User: How does a small binder hold on to a site that combines a strand's exposed backbone, hydrophobic side chains and scattered charges? The target is an HTH asnC-type domain-containing protein, and the binder is a 69-residue minibinder.

Target sequence: MPGRRAVVCQRGLVASTWSGPVRSFSGDFQISRRNAVQNLDEIDLKIITHLQDDARTSTARLAKEIGVARTTVISRIARLERDGVIAGYSLRLSREVIDGLVQAFVGITVEARSGPDVIRKLSKIVEIQTLCSVSGEFDYMLMLQAPSPARLDRLLDEIGSIEGVARTRTSVVLSRKIERGTQLF

Starting binder: SPHMYMIDNRDKPFLSALLRFVYYARQGDPRYREALREFRRELAALRGNEDYPEYREVLRALRRELYGE

Structure prediction before any mutation:
């Protein structure tokens, strides 16, 4: 299929990353079946939203805030975990800690048919916080986060030297204005 | 793109100077002054004029972040 690109999004520090392959987009896909299996009701969505805000919230507190029995919360969380809707839990670092790091966005263009090999090599770089296939000028867009300019410089050299990478362009992050996790709507 | 800060990695000395300048300036580290001089030199070599709009926009953005200006 000409022009079709997979979207790959990798978050290096979050255990609850979306790890599934790029979903098939046509109506002939397992996406329709997956949506039916993962058809979350109102209670499920409220539980997920509260846990995304504070994963250490007790089941008693969740039950009170949602207006359901505690046993309902317990059973729903267990099912969400068993079904893989909740893939895991992690922590968010403070803005002050994150602001002590150097961050950059890197746009990458690859040679024909080099994408999978480039992605495999990129996946080994733990400082890549996000890696996505994108539309437009670049084939991929990623974000680097490193403890120093010298380390980030070396990472940029490493990425640019990957066989199959034709071009890289970098935008240095001046500040991060909003830090949010994924929102379900 | 006319106002993009997407720097080609072939312009590495400029990119490196910008990274150090941003890092030290955000930390309040006095080494930002030397990094700023390097950034200005590399920008001038790349663009031919350190008063070029991209340079001013970066400095303006950094002043906002550092001093609330």
């Amino acid at each position: 299929m000409p022009g079709r690109r997979a979207v790959v999004c990798q978050r290096g520090l979050v255990a609850s990353t979306w790890s599934g392959p790029v979903r098939s987009f046509s109506g002939d896909f397992q996406i329709s079946r997956r949506n039916a299996v993962q058809n979350l009701d109102e209670i499920d969505l409220k539980i997920i939203t509260h846990l995304q805000d504070d994963a250490r919230t007790s089941t008693a507190r969740l039950a009170k805030e949602i207006g359901v029995a505690r046993t309902t919360v317990i059973s729903r969380i267990a099912r969400l975990e068993r079904d893989g809707v909740i893939a895991g839990y992690s922590l968010r670092l403070s803005r002050e800690v994150i602001d002590g790091l150097v961050q950059a966005f890197v746009g990458i263009t690859v040679e024909a048919r080099s994408g999978p090999d480039v992605i495999r090599k990129l996946s080994k770089i733990v400082e890549i916080q996000t890696l996505c296939s994108v539309s437009g000028e670049f084939d991929y867009m990623l974000m680097l986060q490193a403890p120093s300019p010298a380390r980030l410089d070396r990472l940029l050299d490493e990425i640019g030297s990957i066989e199959g990478v034709a071009r890289t362009r970098t935008s240095v992050v001046l500040s991060r204005k909003i830090e949010r996790g994924t929102q379900l709507f | 793109s006319p106002h993009m800060y997407m720097i080609d990695n072939r312009d590495k000395p400029f990119l490196s100077a910008l990274l150090r300048f941003v890092y030290y300036a955000r930390q309040g580290d006095p080494r930002y002054r030397e990094a700023l001089r390097e950034f200005r030199r590399e920008l001038a070599a790349l663009r031919g004029n350190e008063d070029y709009p991209e340079y001013r926009e970066v400095l303006r953005a950094l002043r906002r972040e550092l001093y609330g200006e």

Reply: It has to replace the hydrogen bonds that polar groups make with water while covering the nonpolar surface. Here a binder loop pairs with the target strand at Thr168 and Thr170, helix 1 lies across Pro149, Leu152, Leu156 and Val172, and helix 3 reaches Ser175 and Lys177. Residues numbered above 69 always belong to the target. All structures and binding outcomes here are computed, and none is measured. Each round is compared with the reference, the best design so far.

User: Could you estimate whether p.Tyr5His with p.Tyr23Phe strengthens, weakens or preserves binding?

Reply: Preserves it, by this estimate, so the starting design remains the reference. Binder loop residue 5 only grazes the target as either Tyr or His. In helix 1, Phe23 rests against target Val102 and Pro149 just as Tyr23 does, suggesting that the ring makes this contact without needing the hydroxyl.

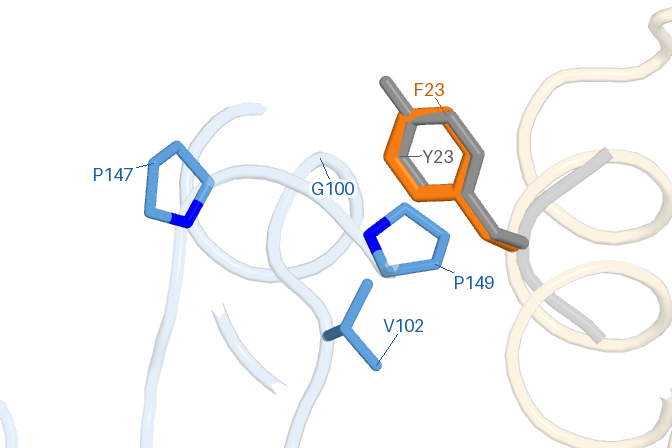
The p.Tyr23Phe replacement, with the old side chain gray, the new one orange, and target Gly100, Val102, Pro147 and Pro149 blue. Throughout, dashed lines are the polar contacts of just the one model drawn; some don't hold up in repeat predictions, and the text doesn't count them.

User: Does the binder bind better with p.Glu65Gln?

Reply: No, predicted binding is about the same, and the reference stays. Glu65 in helix 3 hydrogen-bonds to target Ser175 and forms a salt bridge with Lys177. Neutral Gln65 lies against Leu174 instead, and binder Asn9 loses its packing against Thr168. Those polar links seem dispensable, perhaps because water competes for them.

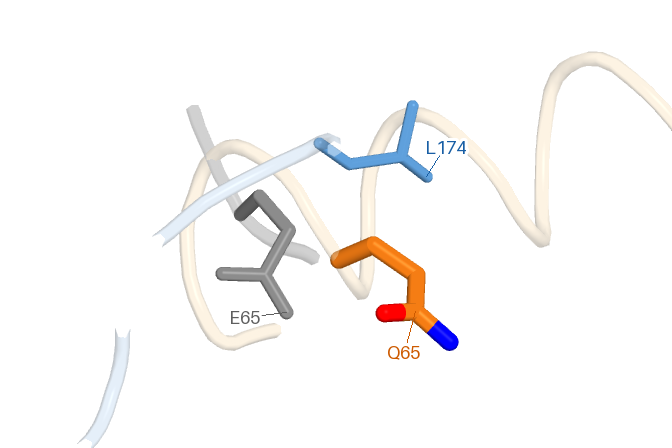
The p.Glu65Gln replacement beside target Leu174.

User: Does p.Leu19Ile represent an improvement?

Reply: Yes, a predicted improvement, and it becomes the reference. In helix 1, Leu19 touches target Leu152 and Val172, whereas Ile19 touches Pro149 and Leu152. Both are hydrophobic and equal in size, but isoleucine branches nearer the backbone, a shape that may suit this patch better.

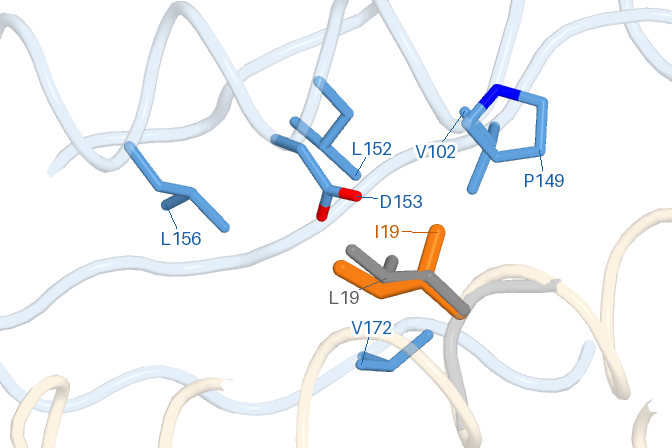
The p.Leu19Ile replacement among target Pro149, Leu152, Val172 and their neighbours.

User: What is your best estimate for p.Tyr5Val?

Reply: Binding is preserved, by this estimate, and the replacement is not kept. Binder Tyr5 has no lasting contact in this reference, and Val5 merely brushes target Ser171. Binder Ile19 also picks up Val172. Position 5 appears too peripheral for its size to matter much.

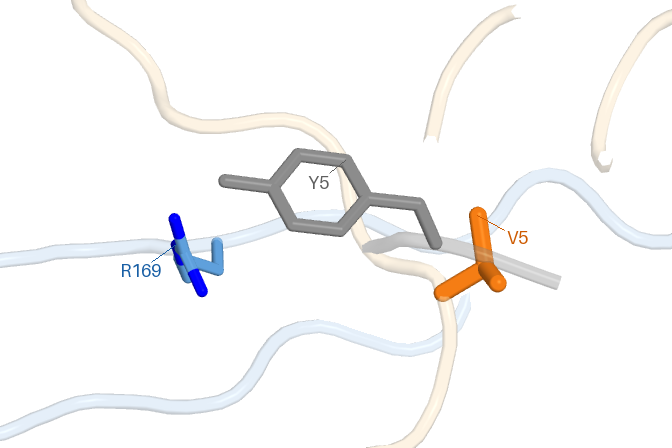
The p.Tyr5Val replacement near target Arg169.

User: Is binding better with p.Met6Glu?

Reply: No, it is predicted to be far worse. Met6, in the binder loop, nestles among target Phe138, Met141, Arg169, Thr170 and Ser171. The variant cannot be placed reliably on the target, so its contacts are unknown. A likely cause is the cost of stripping water from a carboxylate in a partly nonpolar pocket.

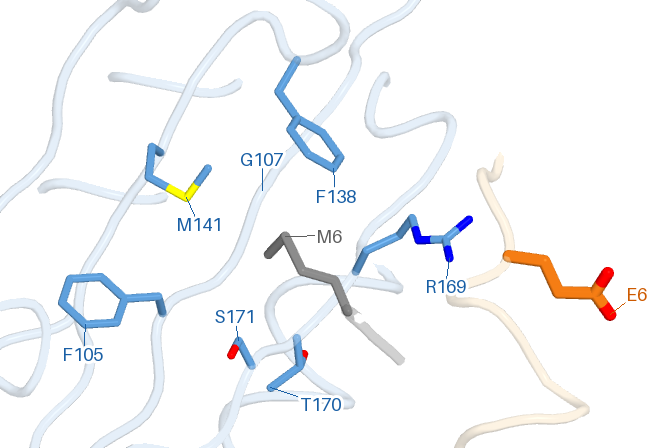
The p.Met6Glu replacement with target Phe138, Met141, Arg169, Thr170 and Ser171.

User: Is p.Ile7Arg with p.Asp8Ser an improvement?

Reply: No, a predicted regression. In the reference loop, Ile7 makes a backbone hydrogen bond with target Thr170, and Asp8 forms a salt bridge with Arg167. Arg7 instead lies against the similarly charged Arg167, while Ser8 finds no stable partner. The binder shifts: its Met6 loses Phe138, Thr170 and Ser171, although Ile19 gains Val102 and Val172 and Arg26 hydrogen-bonds to Gln103. Trading attraction for repulsion plausibly hurts, but neither replacement can be blamed alone.

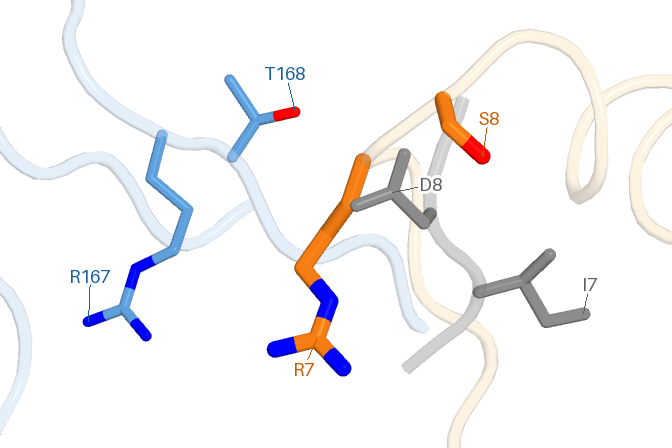
The p.Ile7Arg and p.Asp8Ser replacements beside target Arg167 and Thr168.

User: Would p.Met4Tyr strengthen, weaken or preserve binding?

Reply: Preserve it, by this estimate, leaving the reference unchanged. Neither side chain at this binder loop position holds a contact with the target, so the ring apparently has little to work with. Binder Ile19 gains Val172 without evident benefit.

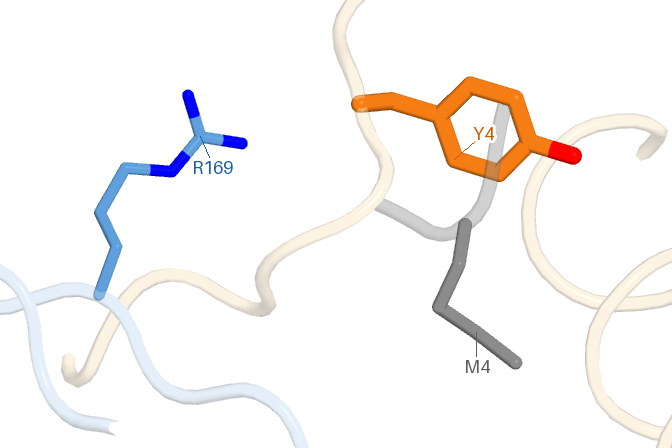
The p.Met4Tyr replacement near target Arg169.

User: Does p.Leu18Ile make it bind better?

Reply: No, about the same in the prediction, and it is not carried forward. Both isomers reach from helix 1 to target Val172. This hydrophobic contact seems to accept either branching pattern.

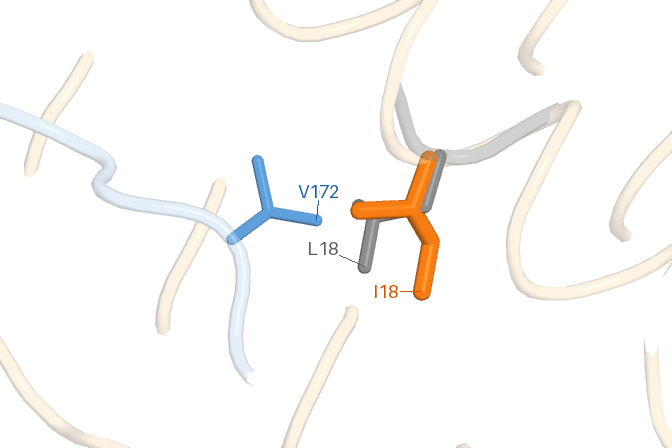
The p.Leu18Ile replacement beside target Val172.

User: Does the p.Met6Leu variant improve on the reference?

Reply: No, it is a computed regression. Binder Leu6 keeps target Arg169 but loses methionine's contacts with Phe138, Met141, Thr170 and Ser171. Being hydrophobic is apparently not enough, as the shorter, branched leucine may be unable to follow methionine's flexible path into the pocket.

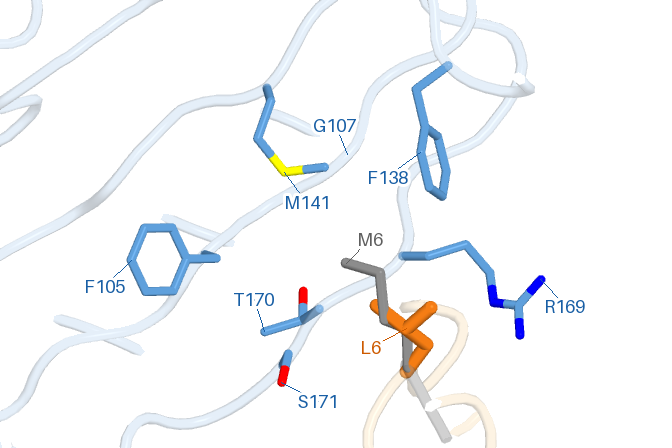
The p.Met6Leu replacement with target Phe138, Met141, Arg169, Thr170 and Ser171.

User: How do you estimate p.Ile7Leu with p.Leu62Phe affects binding?

Reply: The pair weakens it, by this estimate. Binder Leu7 retains the backbone bond to target Thr170, and Phe62 in helix 3 meets Leu174 as Leu62 does. Binder Arg26 even adds a hydrogen bond to the backbone of Val173. The contacts do not explain the loss, and this round cannot separate the two replacements.

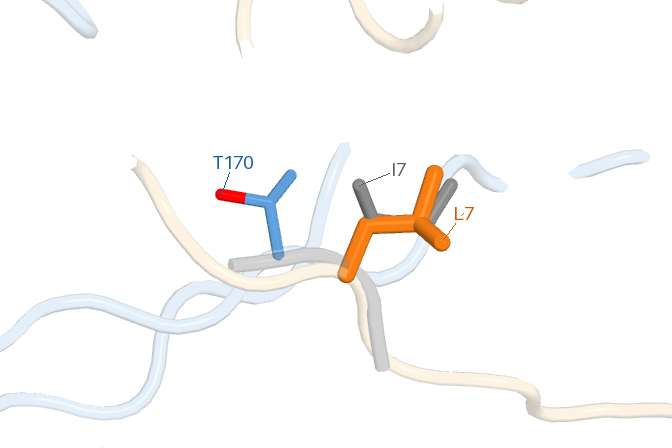
The p.Ile7Leu replacement beside target Thr170.

User: Does the binder do better with p.Met6Gln?

Reply: No, predicted binding is worse. Glutamine is unbranched and close to methionine in length, yet binder Gln6 keeps no persistent contact with the target. Its amide probably prefers water to the surface around target Phe138 and Met141.

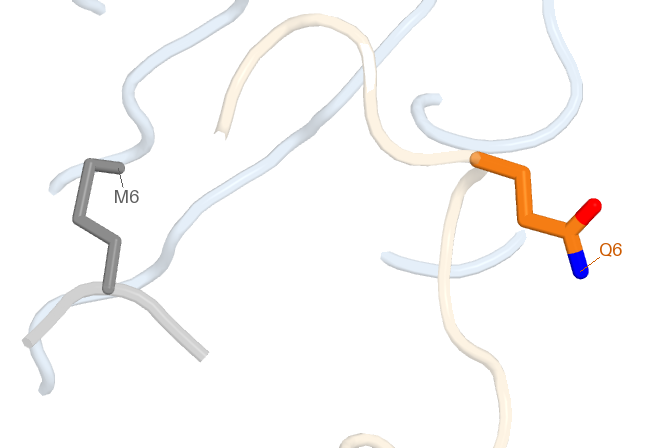
The p.Met6Gln replacement, with no target residue near enough to draw.

User: Is p.Met6His an improvement?

Reply: No, a large predicted regression. No dependable bound arrangement emerges, so there are no new contacts to compare. Histidine's rigid, polar ring plausibly matches neither the shape nor the chemistry of the pocket that binder Met6 occupies.

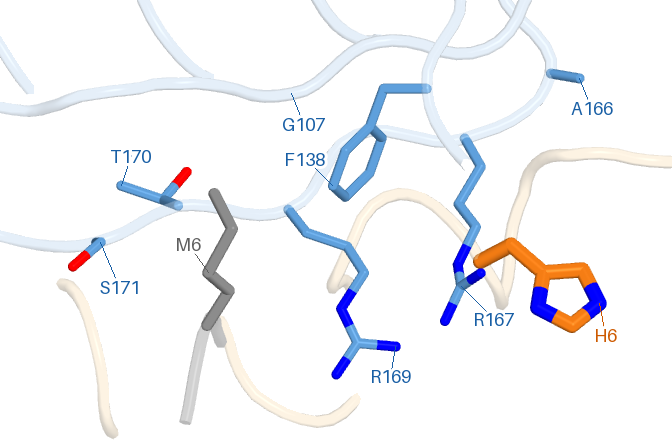
The p.Met6His replacement with target Phe138, Arg167, Arg169, Thr170 and Ser171.

User: What does your estimate say about p.Arg20Tyr?

Reply: It strengthens binding, by this estimate, and joins p.Leu19Ile in the reference. Both side chains extend from helix 1 to target Pro149, but aromatic faces often pair well with proline rings, which may explain the gain. Meanwhile, binder Lys12 exchanges its packing against target Asp153 for a salt bridge with it.

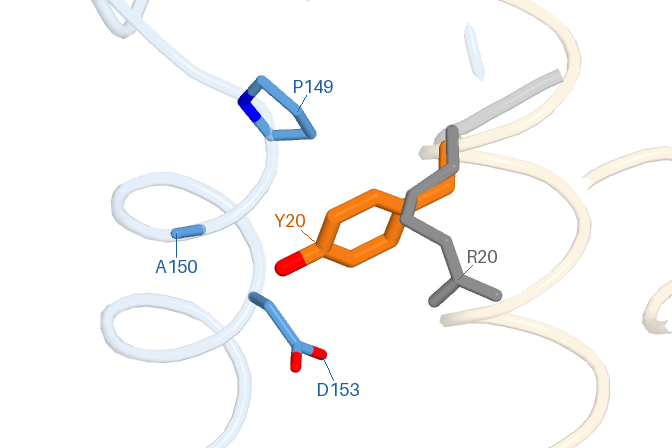
The p.Arg20Tyr replacement beside target Pro149, Ala150 and Asp153.

User: Does it bind better with p.Asn9Gln?

Reply: No, modelled binding is about the same, so Asn9 stays. This binder loop residue shares a backbone hydrogen bond with target Thr168. The longer Gln9 keeps that bond, adds further hydrogen bonding to Thr168, and leans on Arg167 and Thr168. The cost of ordering and dehydrating it may cancel those additions.

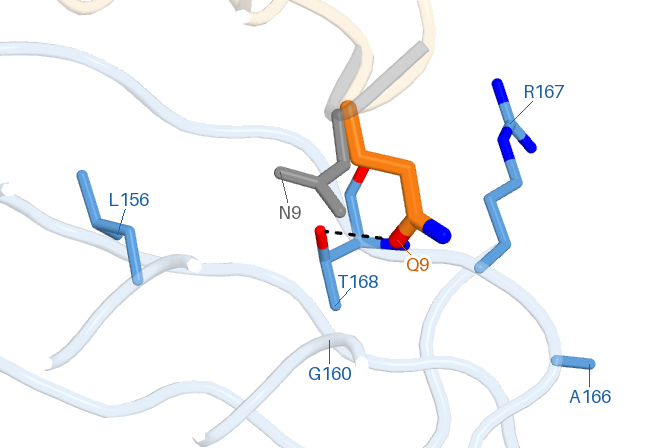
The p.Asn9Gln replacement near target Leu156, Arg167 and Thr168.

User: Does p.Tyr32Trp with p.Leu62Ala represent an improvement?

Reply: No, predicted binding is neither better nor worse, and the reference stands. Binder position 32, in helix 2, has no sustained target contact with either ring. In helix 3, Ala62 still touches target Leu174, suggesting that this contact does not require leucine's bulk.

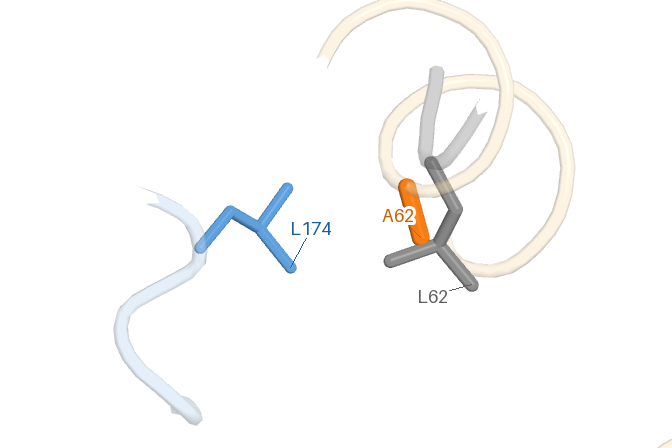
The p.Leu62Ala replacement beside target Leu174.

User: Could you estimate the effect of p.Met6Glu with p.Leu18Met?

Reply: They weaken binding greatly, by this estimate. Binder Glu6 keeps only its packing against target Arg169, losing methionine's backbone hydrogen bond to that residue and its contacts with Phe138, Thr170 and Ser171. Met18 lets go of Val172, and binder Asp8 loses its salt bridge with Arg167, though Tyr5 gains Leu174. Since p.Met6Glu alone is so damaging in an earlier reference, it could account for the result, while the share of p.Leu18Met is unknown.

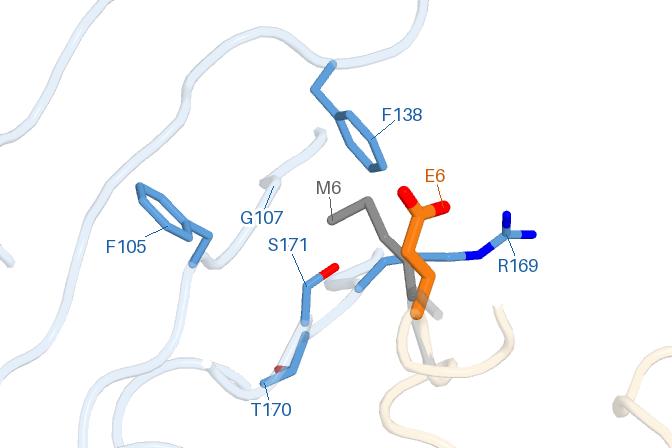
The p.Met6Glu replacement with target Phe138, Arg169, Thr170 and Ser171.

User: Is the target bound better with p.Ile7His?

Reply: No, far worse in the prediction. Binder His7 keeps the backbone hydrogen bond with target Thr170, so the contacts offer no explanation. One possibility is that isoleucine, branched at its beta carbon, favors the extended backbone needed for strand pairing. That would also fit the poorer variants containing Arg7 and Leu7, although each carries another replacement.

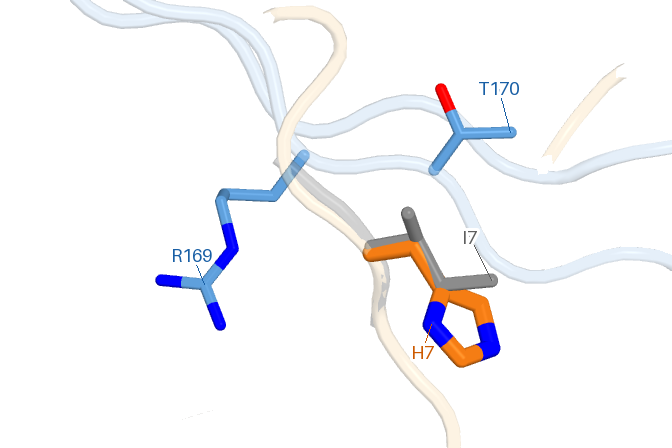
The p.Ile7His replacement beside target Arg169 and Thr170.

User: Is p.Asp51Asn with p.Leu62Ala an improvement?

Reply: Yes, a predicted improvement, and both enter the reference. In helix 3, neither Asp51 nor Asn51 has a lasting target contact, and Ala62 maintains leucine's contact with target Leu174. Elsewhere, binder His3 settles against Glu137 and Phe138, and Arg26 hydrogen-bonds to Gln103. Removing a charge and trimming a side chain may subtly adjust how the binder sits. Neither is tested alone, so the credit belongs to the pair.

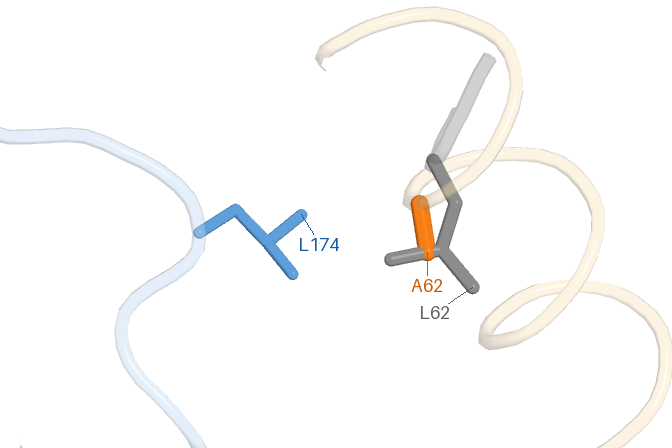
The p.Leu62Ala replacement next to target Leu174.

User: Which design is best overall?

Reply: The one carrying p.Leu19Ile, p.Arg20Tyr, p.Asp51Asn and p.Leu62Ala. It is predicted to bind far better than the start, with a confidently modelled interface.

Its sequence is: SPHMYMIDNRDKPFLSALIYFVYYARQGDPRYREALREFRRELAALRGNENYPEYREVLRAARRELYGE

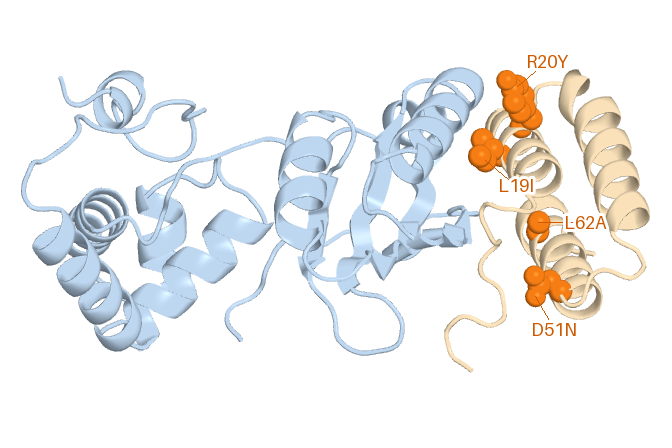
The whole final complex, with the target pale blue, the binder pale orange, and side chains that differ from the start as orange spheres.

User: What does this target want from a binder?

Reply: The predictions favor a loop whose residues 7 and 9 pair with the backbone of target Thr170 and Thr168. They prefer flexible, nonpolar Met6 in the pocket by Phe138 and Met141, followed by beta-branched Ile7. The best design also keeps acidic Asp8 facing Arg167 and Arg169.

Along helix 1, they favor Ile19 against target Pro149 and Leu152, and aromatic Tyr20 against Pro149. Leu or Ile serves at binder position 18, and Tyr or Phe at 23. Binder Val22 covers Val172 and Leu174, while Lys12, Ser16 and Arg26 supply polar links, although none of these is varied. In helix 3, small Ala62 is favored together with neutral Asn51. Binder positions 4, 5, 9 and 65 tolerate the replacements tried.

The predictions argue against charged, polar or branched substitutes for Met6, and against histidine at position 7. Less certainly, because the evidence comes from paired replacements, they disfavor Leu7 with Phe62, and a loop that presents positive charge to target Arg167 while giving up Asp8.